Designing an antibody Fv against YozA

The surface of YozA that the starting antibody covers centres on a helical stretch, where acidic side chains and a histidine give way to more hydrophobic ones, and extends onto nearby loop and strand residues. The target comes from Chloroflexota, and its sequence here may be a single domain. The binder is an Fv with a heavy chain (HC) and a light chain (LC).

Target sequence: MMVKEEVNPNLSFEDAERMATTFKGLADPTRLKILAVLLQGDACVSELAERVQISQSAVSHQLRLLRHLRFVSARREGQQIIYHIDDEHIEDLFMQAYAHGKHMESVAEER

Starting design: VH: EVQLQESGPSLVKPSQTLSLTCSVTGDVSRFYDWSWIRKFPGNKLEYMGYIDSDGDAVYHPSLKSRISITRDTSKNQHYLQLSSVTTEDTATYYCANRYLSYWGEGTLVTVSA VL: DIVLTQSPATLSVTPGDSVSLSCRASQSVSIFLHWYQQKSHESPRLLIKYATIRVSGIPSRFSGSGSGTDFTLSINSVETEDFGMYFCQQSYTSPSTFGGGTKLEIK

Predicted structure:
Amino acid sequence: MMVKEEVNPNLSFEDAERMATTFKGLADPTRLKILAVLLQGDACVSELAERVQISQSAVSHQLRLLRHLRFVSARREGQQIIYHIDDEHIEDLFMQAYAHGKHMESVAEER
Amino acid sequence: EVQLQESGPSLVKPSQTLSLTCSVTGDVSRFYDWSWIRKFPGNKLEYMGYIDSDGDAVYHPSLKSRISITRDTSKNQHYLQLSSVTTEDTATYYCANRYLSYWGEGTLVTVSA
Amino acid sequence: DIVLTQSPATLSVTPGDSVSLSCRASQSVSIFLHWYQQKSHESPRLLIKYATIRVSGIPSRFSGSGSGTDFTLSINSVETEDFGMYFCQQSYTSPSTFGGGTKLEIK
Repeated sequence: MMVKEEVNPNLSFEDAERMATTFKGLADPTRLKILAVLLQGDACVSELAERVQISQSAVSHQLRLLRHLRFVSARREGQQIIYHIDDEHIEDLFMQAYAHGKHMESVAEER
Repeated sequence: EVQLQESGPSLVKPSQTLSLTCSVTGDVSRFYDWSWIRKFPGNKLEYMGYIDSDGDAVYHPSLKSRISITRDTSKNQHYLQLSSVTTEDTATYYCANRYLSYWGEGTLVTVSA
Repeated sequence: DIVLTQSPATLSVTPGDSVSLSCRASQSVSIFLHWYQQKSHESPRLLIKYATIRVSGIPSRFSGSGSGTDFTLSINSVETEDFGMYFCQQSYTSPSTFGGGTKLEIK
């Protein structure tokens, strides 16, 4: 039975490892661009390749990584495989990171 | 796509506990955290709180002393209990996912003697 | 608590008009501002998330703009099905809060 913890500054090692894996999975500009497209709607490989402007084989490679890390999921529609953000927590995490990056850009430009 | 439906009594007497159930159907695979929202007469909306996949709840500070949100993952249900109600708790109650992209139909609960 | 002030409280228009609805936050909410529509006898519907991202299935005549404290929902060429209440909501800081709403009604 897993004991539930309140949020506190002393993360367990296991929680820290899961968090580190999540952040490492997001630490790639191409994967982030794929996620940004999926935030606007589900898409197949060819749509992602067009909108991210890389080859379909490169998109497929990144999707395998994202799916393995549980950032995206897939469903079959006819002969196409349609990808989507796996859960709303990933969307929130992406948007928090995006907002932080915009804040840093604004501070730099004001100088 | 998911569908949410509130159920429970529509009339509650002051000082009693308001208890509601949210039943979720459809493709729940993208959703882990569930919430309750209420709309007062006069169109004021209040985010009451949510419960995460571990069963830990986060509550609006003004309600913390009398609210309880719980869940039964095997039934795809989550529950609201609001104790010591007054006429000021009369509202339409909605359930939703945490991030409010899907809402239930809403249920009017009137608190009256 | 972050107060969201929506204006105008009521906006009367003829179908085909273009309109802008305002939401102003008492302090910065960055991009964590979301827009909902609620028609009579219906539950709220999410239209725009994170200030500018239109939710899948929402008509392209709806758009959102702004960041920080000033946000706008725009409807280009209002259609008869667009009449109803519009709410903004911030998710930047706890507790999450809603604006008081703008009623969009037929002139």

All structures and binding effects here are computed predictions, not experimental measurements. Numbering is sequential along each chain. Binder residues carry HC or LC, and all others belong to the target. Each mutant is made from, and compared with, the template, the best design so far.

What happens when the starting design takes HC Phe31→Tyr + LC Arg54→Leu + LC Pro95→His?

Result: The modelled interaction is about the same, and the template stays. In CDR-H1, HC Tyr31 rests against Glu88 as the phenylalanine does. LC Leu54 only grazes Gln40, and LC His95 finds no steady partner. Packing slips between HC Tyr99 and His89 and between LC Lys49 and Glu91, with no evident net cost.

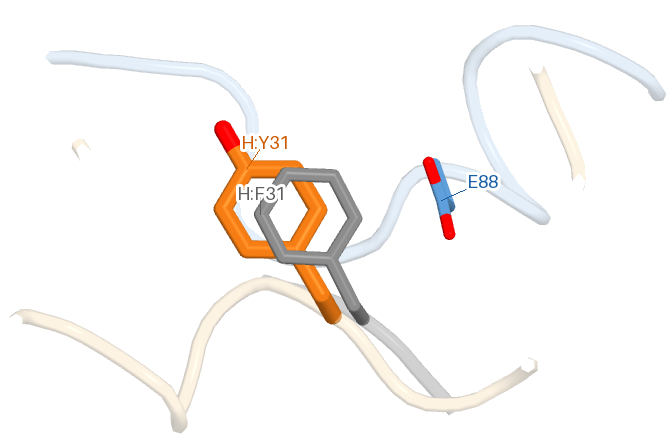
HC Phe31→Tyr is shown beside Glu88, with the old side chain in gray, the new one in orange and the target's residue in blue. The close-ups each come from a single predicted structure, whose polar contacts are dashed; some don't hold up in repeat predictions, and the text doesn't count them.

What does HC Asp33→Asn do in CDR-H1?

Result: The modelled interaction gets far weaker, and the swap is dropped. The aspartate hydrogen-bonds to His89 and packs against it, whereas the mutant cannot be placed reliably on the target. Asparagine is nearly the same size but neutral, which suggests that negative charge matters beside this histidine.

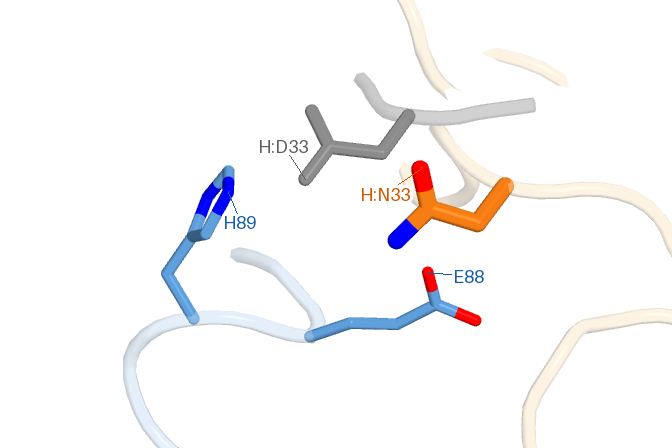
HC Asp33→Asn is drawn with the target's Glu88 and His89.

How does HC Asp54→Trp + LC Lys49→Val fare?

Result: This pair makes the modelled interaction much weaker and is discarded. HC Asp54, in CDR-H2, has no steady contact, but the framework residue LC Lys49 forms a salt bridge with Glu91 and a hydrogen bond to the Leu39 backbone. A valine side chain can make neither. That is a plausible cause, though the mutant's binding mode is uncertain and the bulky tryptophan may contribute.

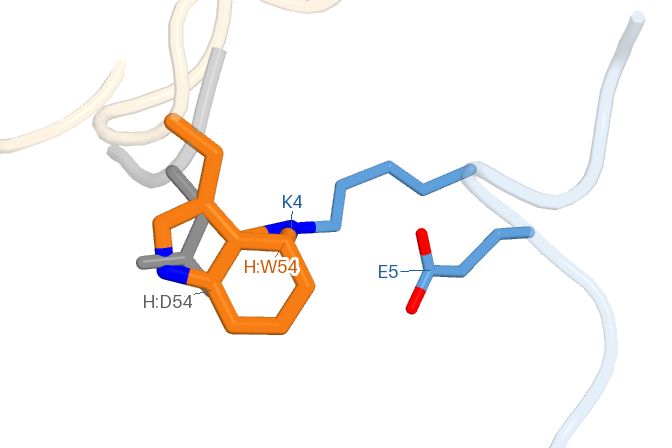
This close-up shows HC Asp54→Trp with Lys4 and Glu5 of the target.

What follows from HC Tyr99→Leu + LC Ser96→Trp, in the two CDR3 loops?

Result: The modelled interaction gets stronger, and this mutant becomes the template. HC Tyr99 lies against Glu88, His89 and Asp92 and hydrogen-bonds to the last. The smaller leucine sits against Glu88 and Glu91, while HC Arg98 gains a salt bridge to Asp92. LC Trp96 reaches Met2, giving the target's N-terminus a broad hydrophobic partner where serine has no steady contact. LC Tyr50 also gains a hydrogen bond to Glu91, although LC Lys49 and LC Ile53 lose some packing. Either swap, or both, could account for the gain.

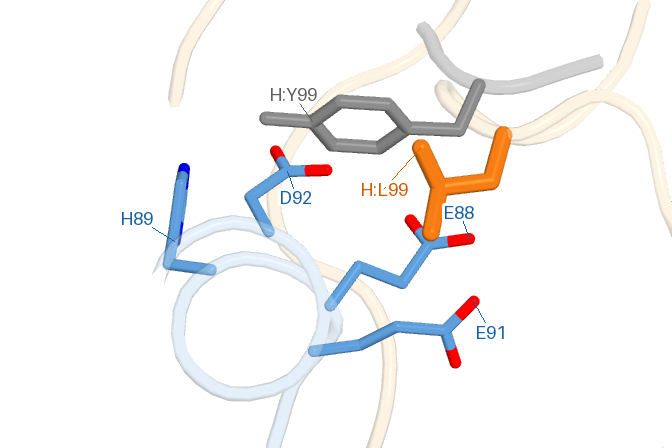
HC Tyr99→Leu appears with target residues Glu88, His89, Glu91 and Asp92.

Does LC Thr93→Asn, in CDR-L3, make a difference?

Result: The modelled interaction hardly moves, so the template is kept. Threonine has no lasting contact here, and asparagine merely brushes Met1.

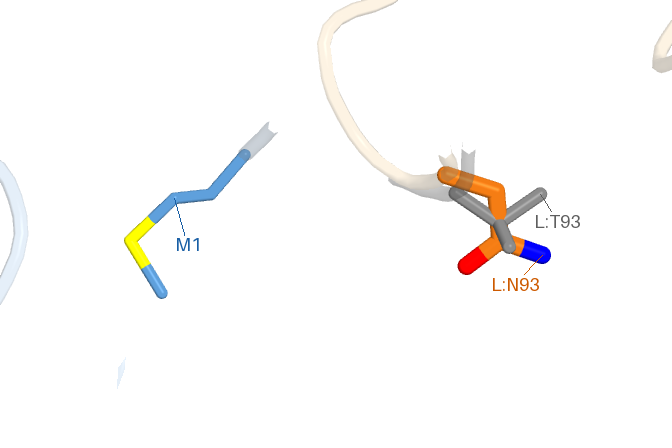
LC Thr93→Asn is shown with the target's Met1.

What about HC Arg30→Leu in CDR-H1?

Result: The modelled interaction becomes far weaker, and arginine stays. It forms a salt bridge with Asp42 and both hydrogen-bonds to and packs against His84. Leucine keeps only the packing, and a salt bridge between HC Asp52 and Lys4 also disappears. Arginine's polar contacts seem to outweigh any repulsion from nearby Arg75.

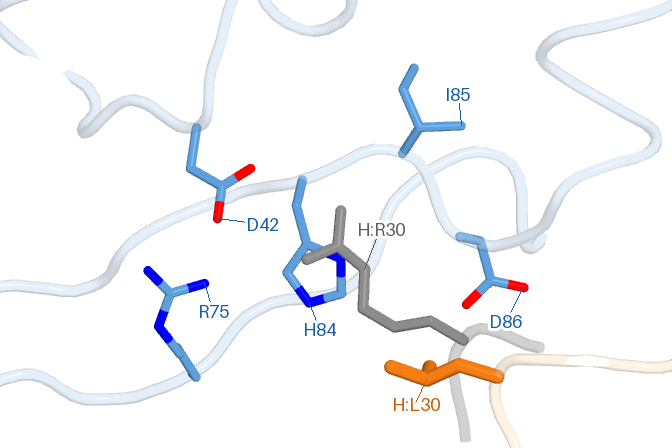
The view of HC Arg30→Leu includes the target's Asp42, Arg75 and His84.

What comes of LC Phe32→Asp + LC Ser56→Thr + LC Ser94→Lys?

Result: A much weaker modelled interaction rules this mutant out, and it has no dependable bound structure. In the template, LC Phe32 of CDR-L1 covers Met95, Gln96 and Ala99, LC Ser56 skims Gln40 and Gly41, and LC Ser94 lies against Met1. Trading a ring for a charge on a largely hydrophobic patch is the likeliest problem, but the other swaps cannot be excluded.

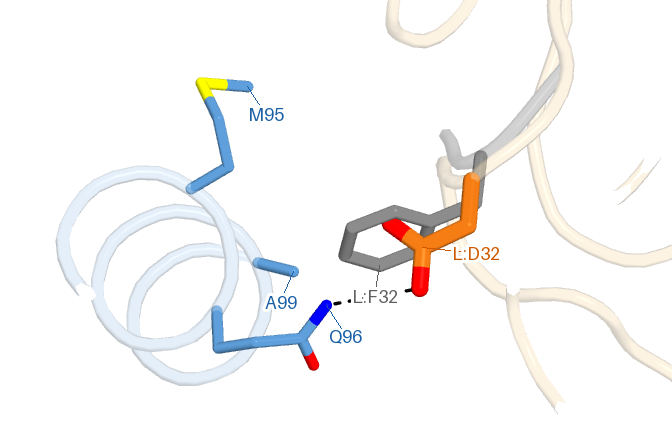
LC Phe32→Asp is drawn with Met95, Gln96 and Ala99 of the target.

How does the template respond to HC Asp56→Gln in CDR-H2?

Result: The modelled interaction is essentially unchanged, and the swap is not kept. Glutamine gives up the aspartate's salt bridge to Lys4, and HC Asn97 stops packing against Glu88. This bridge appears dispensable, perhaps because HC Asp52 also pairs with Lys4.

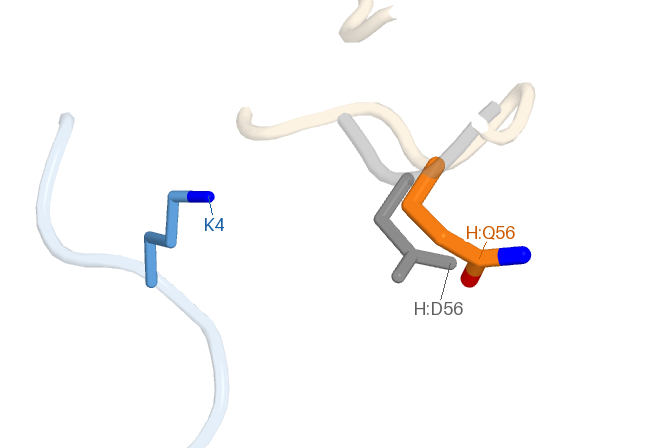
HC Asp56→Gln appears with the target's Lys4.

What does HC Asp33→Glu do?

Result: It makes the modelled interaction stronger and joins the template. Glutamate keeps the hydrogen bond to His89, despite coming close to the like-charged Glu88. Elsewhere, LC Ile53 regains Met95 and LC Ser56 gains a backbone hydrogen bond with Gln40, while HC Asn97 loses its packing against Glu88. The longer side chain may let the Fv settle differently while retaining the charge that asparagine lacks.

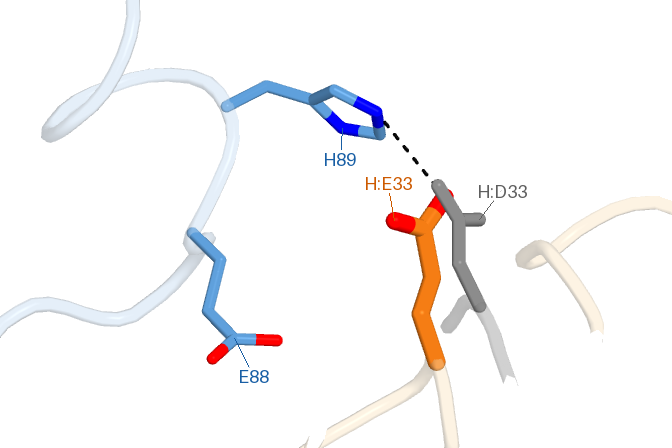
This close-up shows HC Asp33→Glu with target residues Glu88 and His89.

Where does HC Arg30→His + HC Tyr50→Val + HC Asp52→Gln lead?

Result: The modelled interaction gets weaker, and the template stands. HC His30 stays against His84 and adds hydrogen bonds to Asp86, but the Asp42 salt bridge is gone. In CDR-H2, HC Val50 still meets Met2, while HC Gln52 exchanges the Lys4 bridge for a glancing contact with Glu5. The newly gained LC contacts with Met95 and Gln40 also go. Losing two salt bridges may be the main cost, though no swap is isolated.

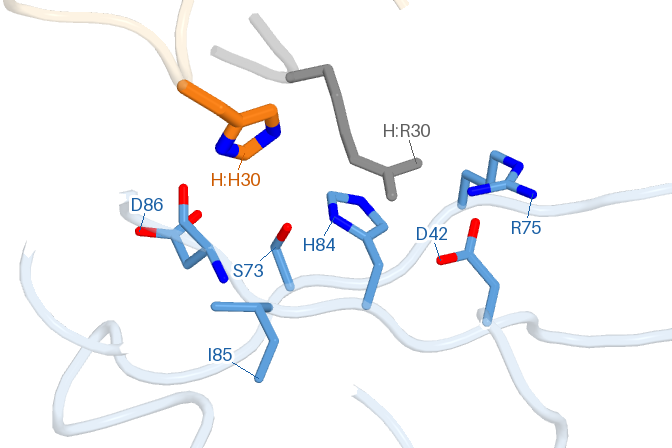
The view of HC Arg30→His includes the target's Asp42, Arg75, His84 and Asp86.

What is the effect of HC Arg98→Trp in CDR-H3?

Result: The modelled interaction comes out weaker, so arginine remains. Tryptophan spreads over Glu88, His89 and Asp92 but cannot replace the salt bridge to Asp92, and LC Ser56 loses its bond with Gln40. Even with new contacts elsewhere, extra packing seems a poor exchange for positive charge on this acidic patch.

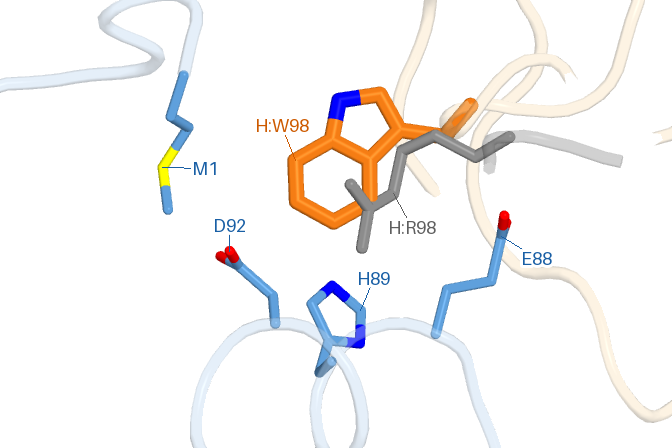
HC Arg98→Trp is drawn with Met1, Glu88, His89 and Asp92 of the target.

What happens with LC Arg54→Ser + LC Val55→Ile + LC Thr93→Asn?

Result: The modelled interaction grows stronger, and all three swaps are carried forward. The two CDR-L2 positions only graze Gln40, before and after, and LC Asn93 just reaches Met1. That last swap is neutral alone in an earlier template, which points to the CDR-L2 pair or the combination. The contacts do not explain the gain.

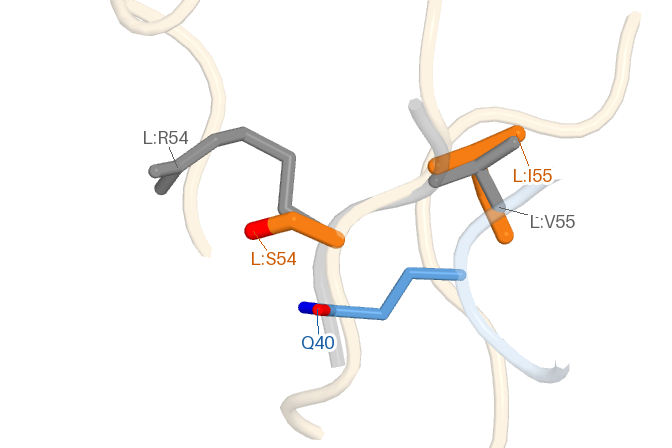
LC Arg54→Ser + LC Val55→Ile is shown with the target's Gln40.

How does HC Tyr32→His + HC Tyr50→Trp + HC Arg98→Gln compare?

Result: The modelled interaction is far weaker, and none of the swaps is kept. HC His32 retains a faint contact with Asp86 but loses one with Arg70. HC Trp50 keeps Met2 and adds Lys4. HC Gln98 scarcely reaches Glu88 and Asp92, giving up arginine's packing and salt bridge. This fits a need for positive charge there, although the other swaps may share the blame.

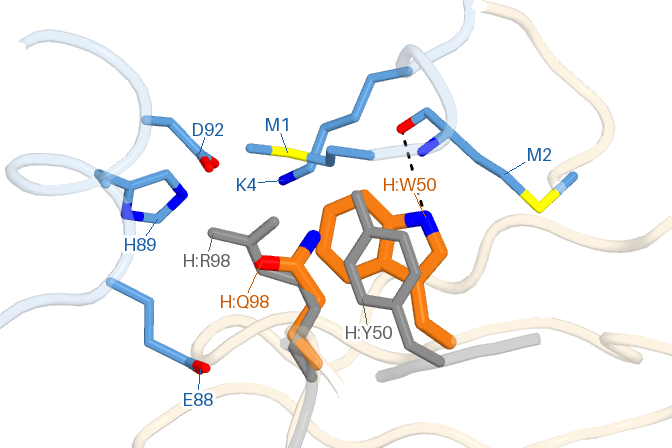
HC Tyr50→Trp + HC Arg98→Gln appears with target residues including Met2, Lys4, Glu88 and Asp92.

What does LC Tyr50→Glu bring to CDR-L2?

Result: The modelled interaction gets much weaker, and tyrosine is retained. It hydrogen-bonds to Glu91 and lies across Glu91 and Met95, whereas the mutant yields no trustworthy placement. Glutamate would probably repel Glu91 and leave the methionine less covered.

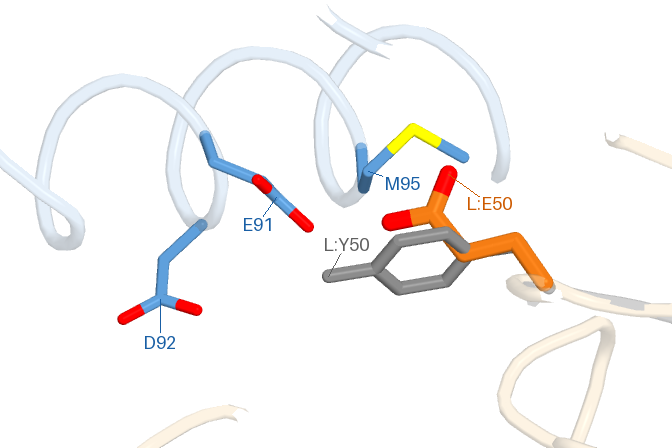
LC Tyr50→Glu is overlaid on the template's bound structure, with the target's Glu91, Asp92 and Met95.

And what of LC Ser56→Asn, in the same loop?

Result: The modelled interaction holds about level, leaving the template as it is. The hydrogen bond with Gln40 runs between backbones and survives the swap. Asparagine adds packing against Gln40 and Gly41, and LC Ser54 gains a bond to Gln40, but LC Ser91 loses one with Met1. These changes may cancel.

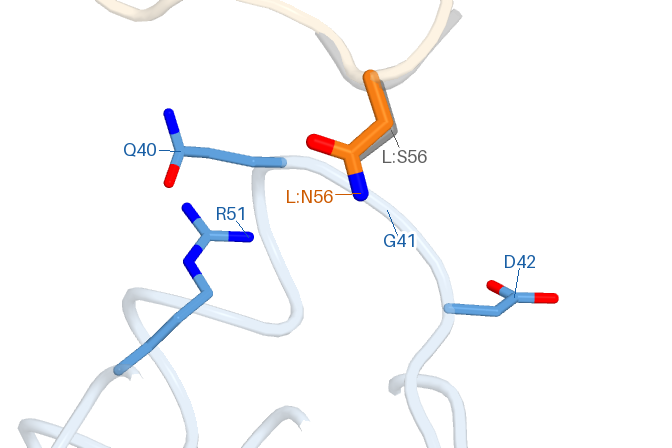
This close-up shows LC Ser56→Asn with Gln40, Gly41, Asp42 and Arg51 of the target.

The best design overall carries HC Asp33→Glu + HC Tyr99→Leu + LC Arg54→Ser + LC Val55→Ile + LC Thr93→Asn + LC Ser96→Trp. Its modelled interaction is far stronger than the starting design's, and its interface is predicted with confidence.

Final design: VH: EVQLQESGPSLVKPSQTLSLTCSVTGDVSRFYEWSWIRKFPGNKLEYMGYIDSDGDAVYHPSLKSRISITRDTSKNQHYLQLSSVTTEDTATYYCANRLLSYWGEGTLVTVSA VL: DIVLTQSPATLSVTPGDSVSLSCRASQSVSIFLHWYQQKSHESPRLLIKYATISISGIPSRFSGSGSGTDFTLSINSVETEDFGMYFCQQSYNSPWTFGGGTKLEIK

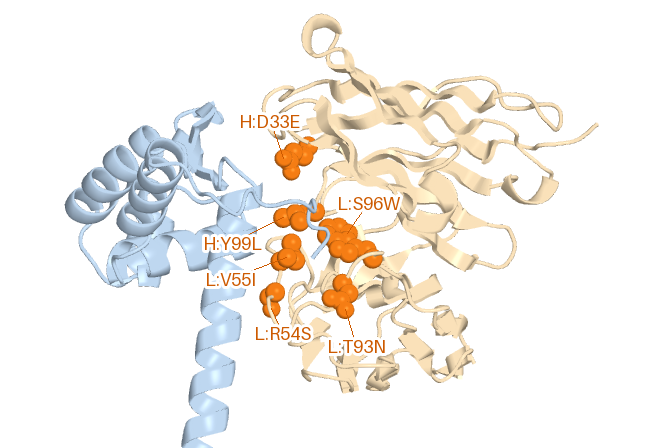
The whole final complex is shown with the target in pale blue, the binder in pale orange and the side chains that differ from the start as orange spheres.

The predictions favor a binder that meets YozA's acidic residues with positive charges: HC Arg30 at Asp42, HC Arg98 at Asp92 and probably LC Lys49 at Glu91. Beside His89 they favor an acid at HC position 33, with glutamate ahead of aspartate. The patch around Met95 and Ala99 suits aromatic and aliphatic side chains, supplied by LC Ile31, LC Phe32, LC Tyr50 and LC Ile53. HC Leu99 and LC Trp96 are favored as a pair, the first against the helix and the second joining HC Tyr47, HC Tyr50 and HC Val58 around Met2.

HC position 56 and LC positions 56 and 93 tolerate the single polar swaps tried. What the predictions argue against is neutralising HC position 33, giving up the arginine at HC position 30 or 98 even for extra packing, and putting acids in place of the LC rings that cover Met95.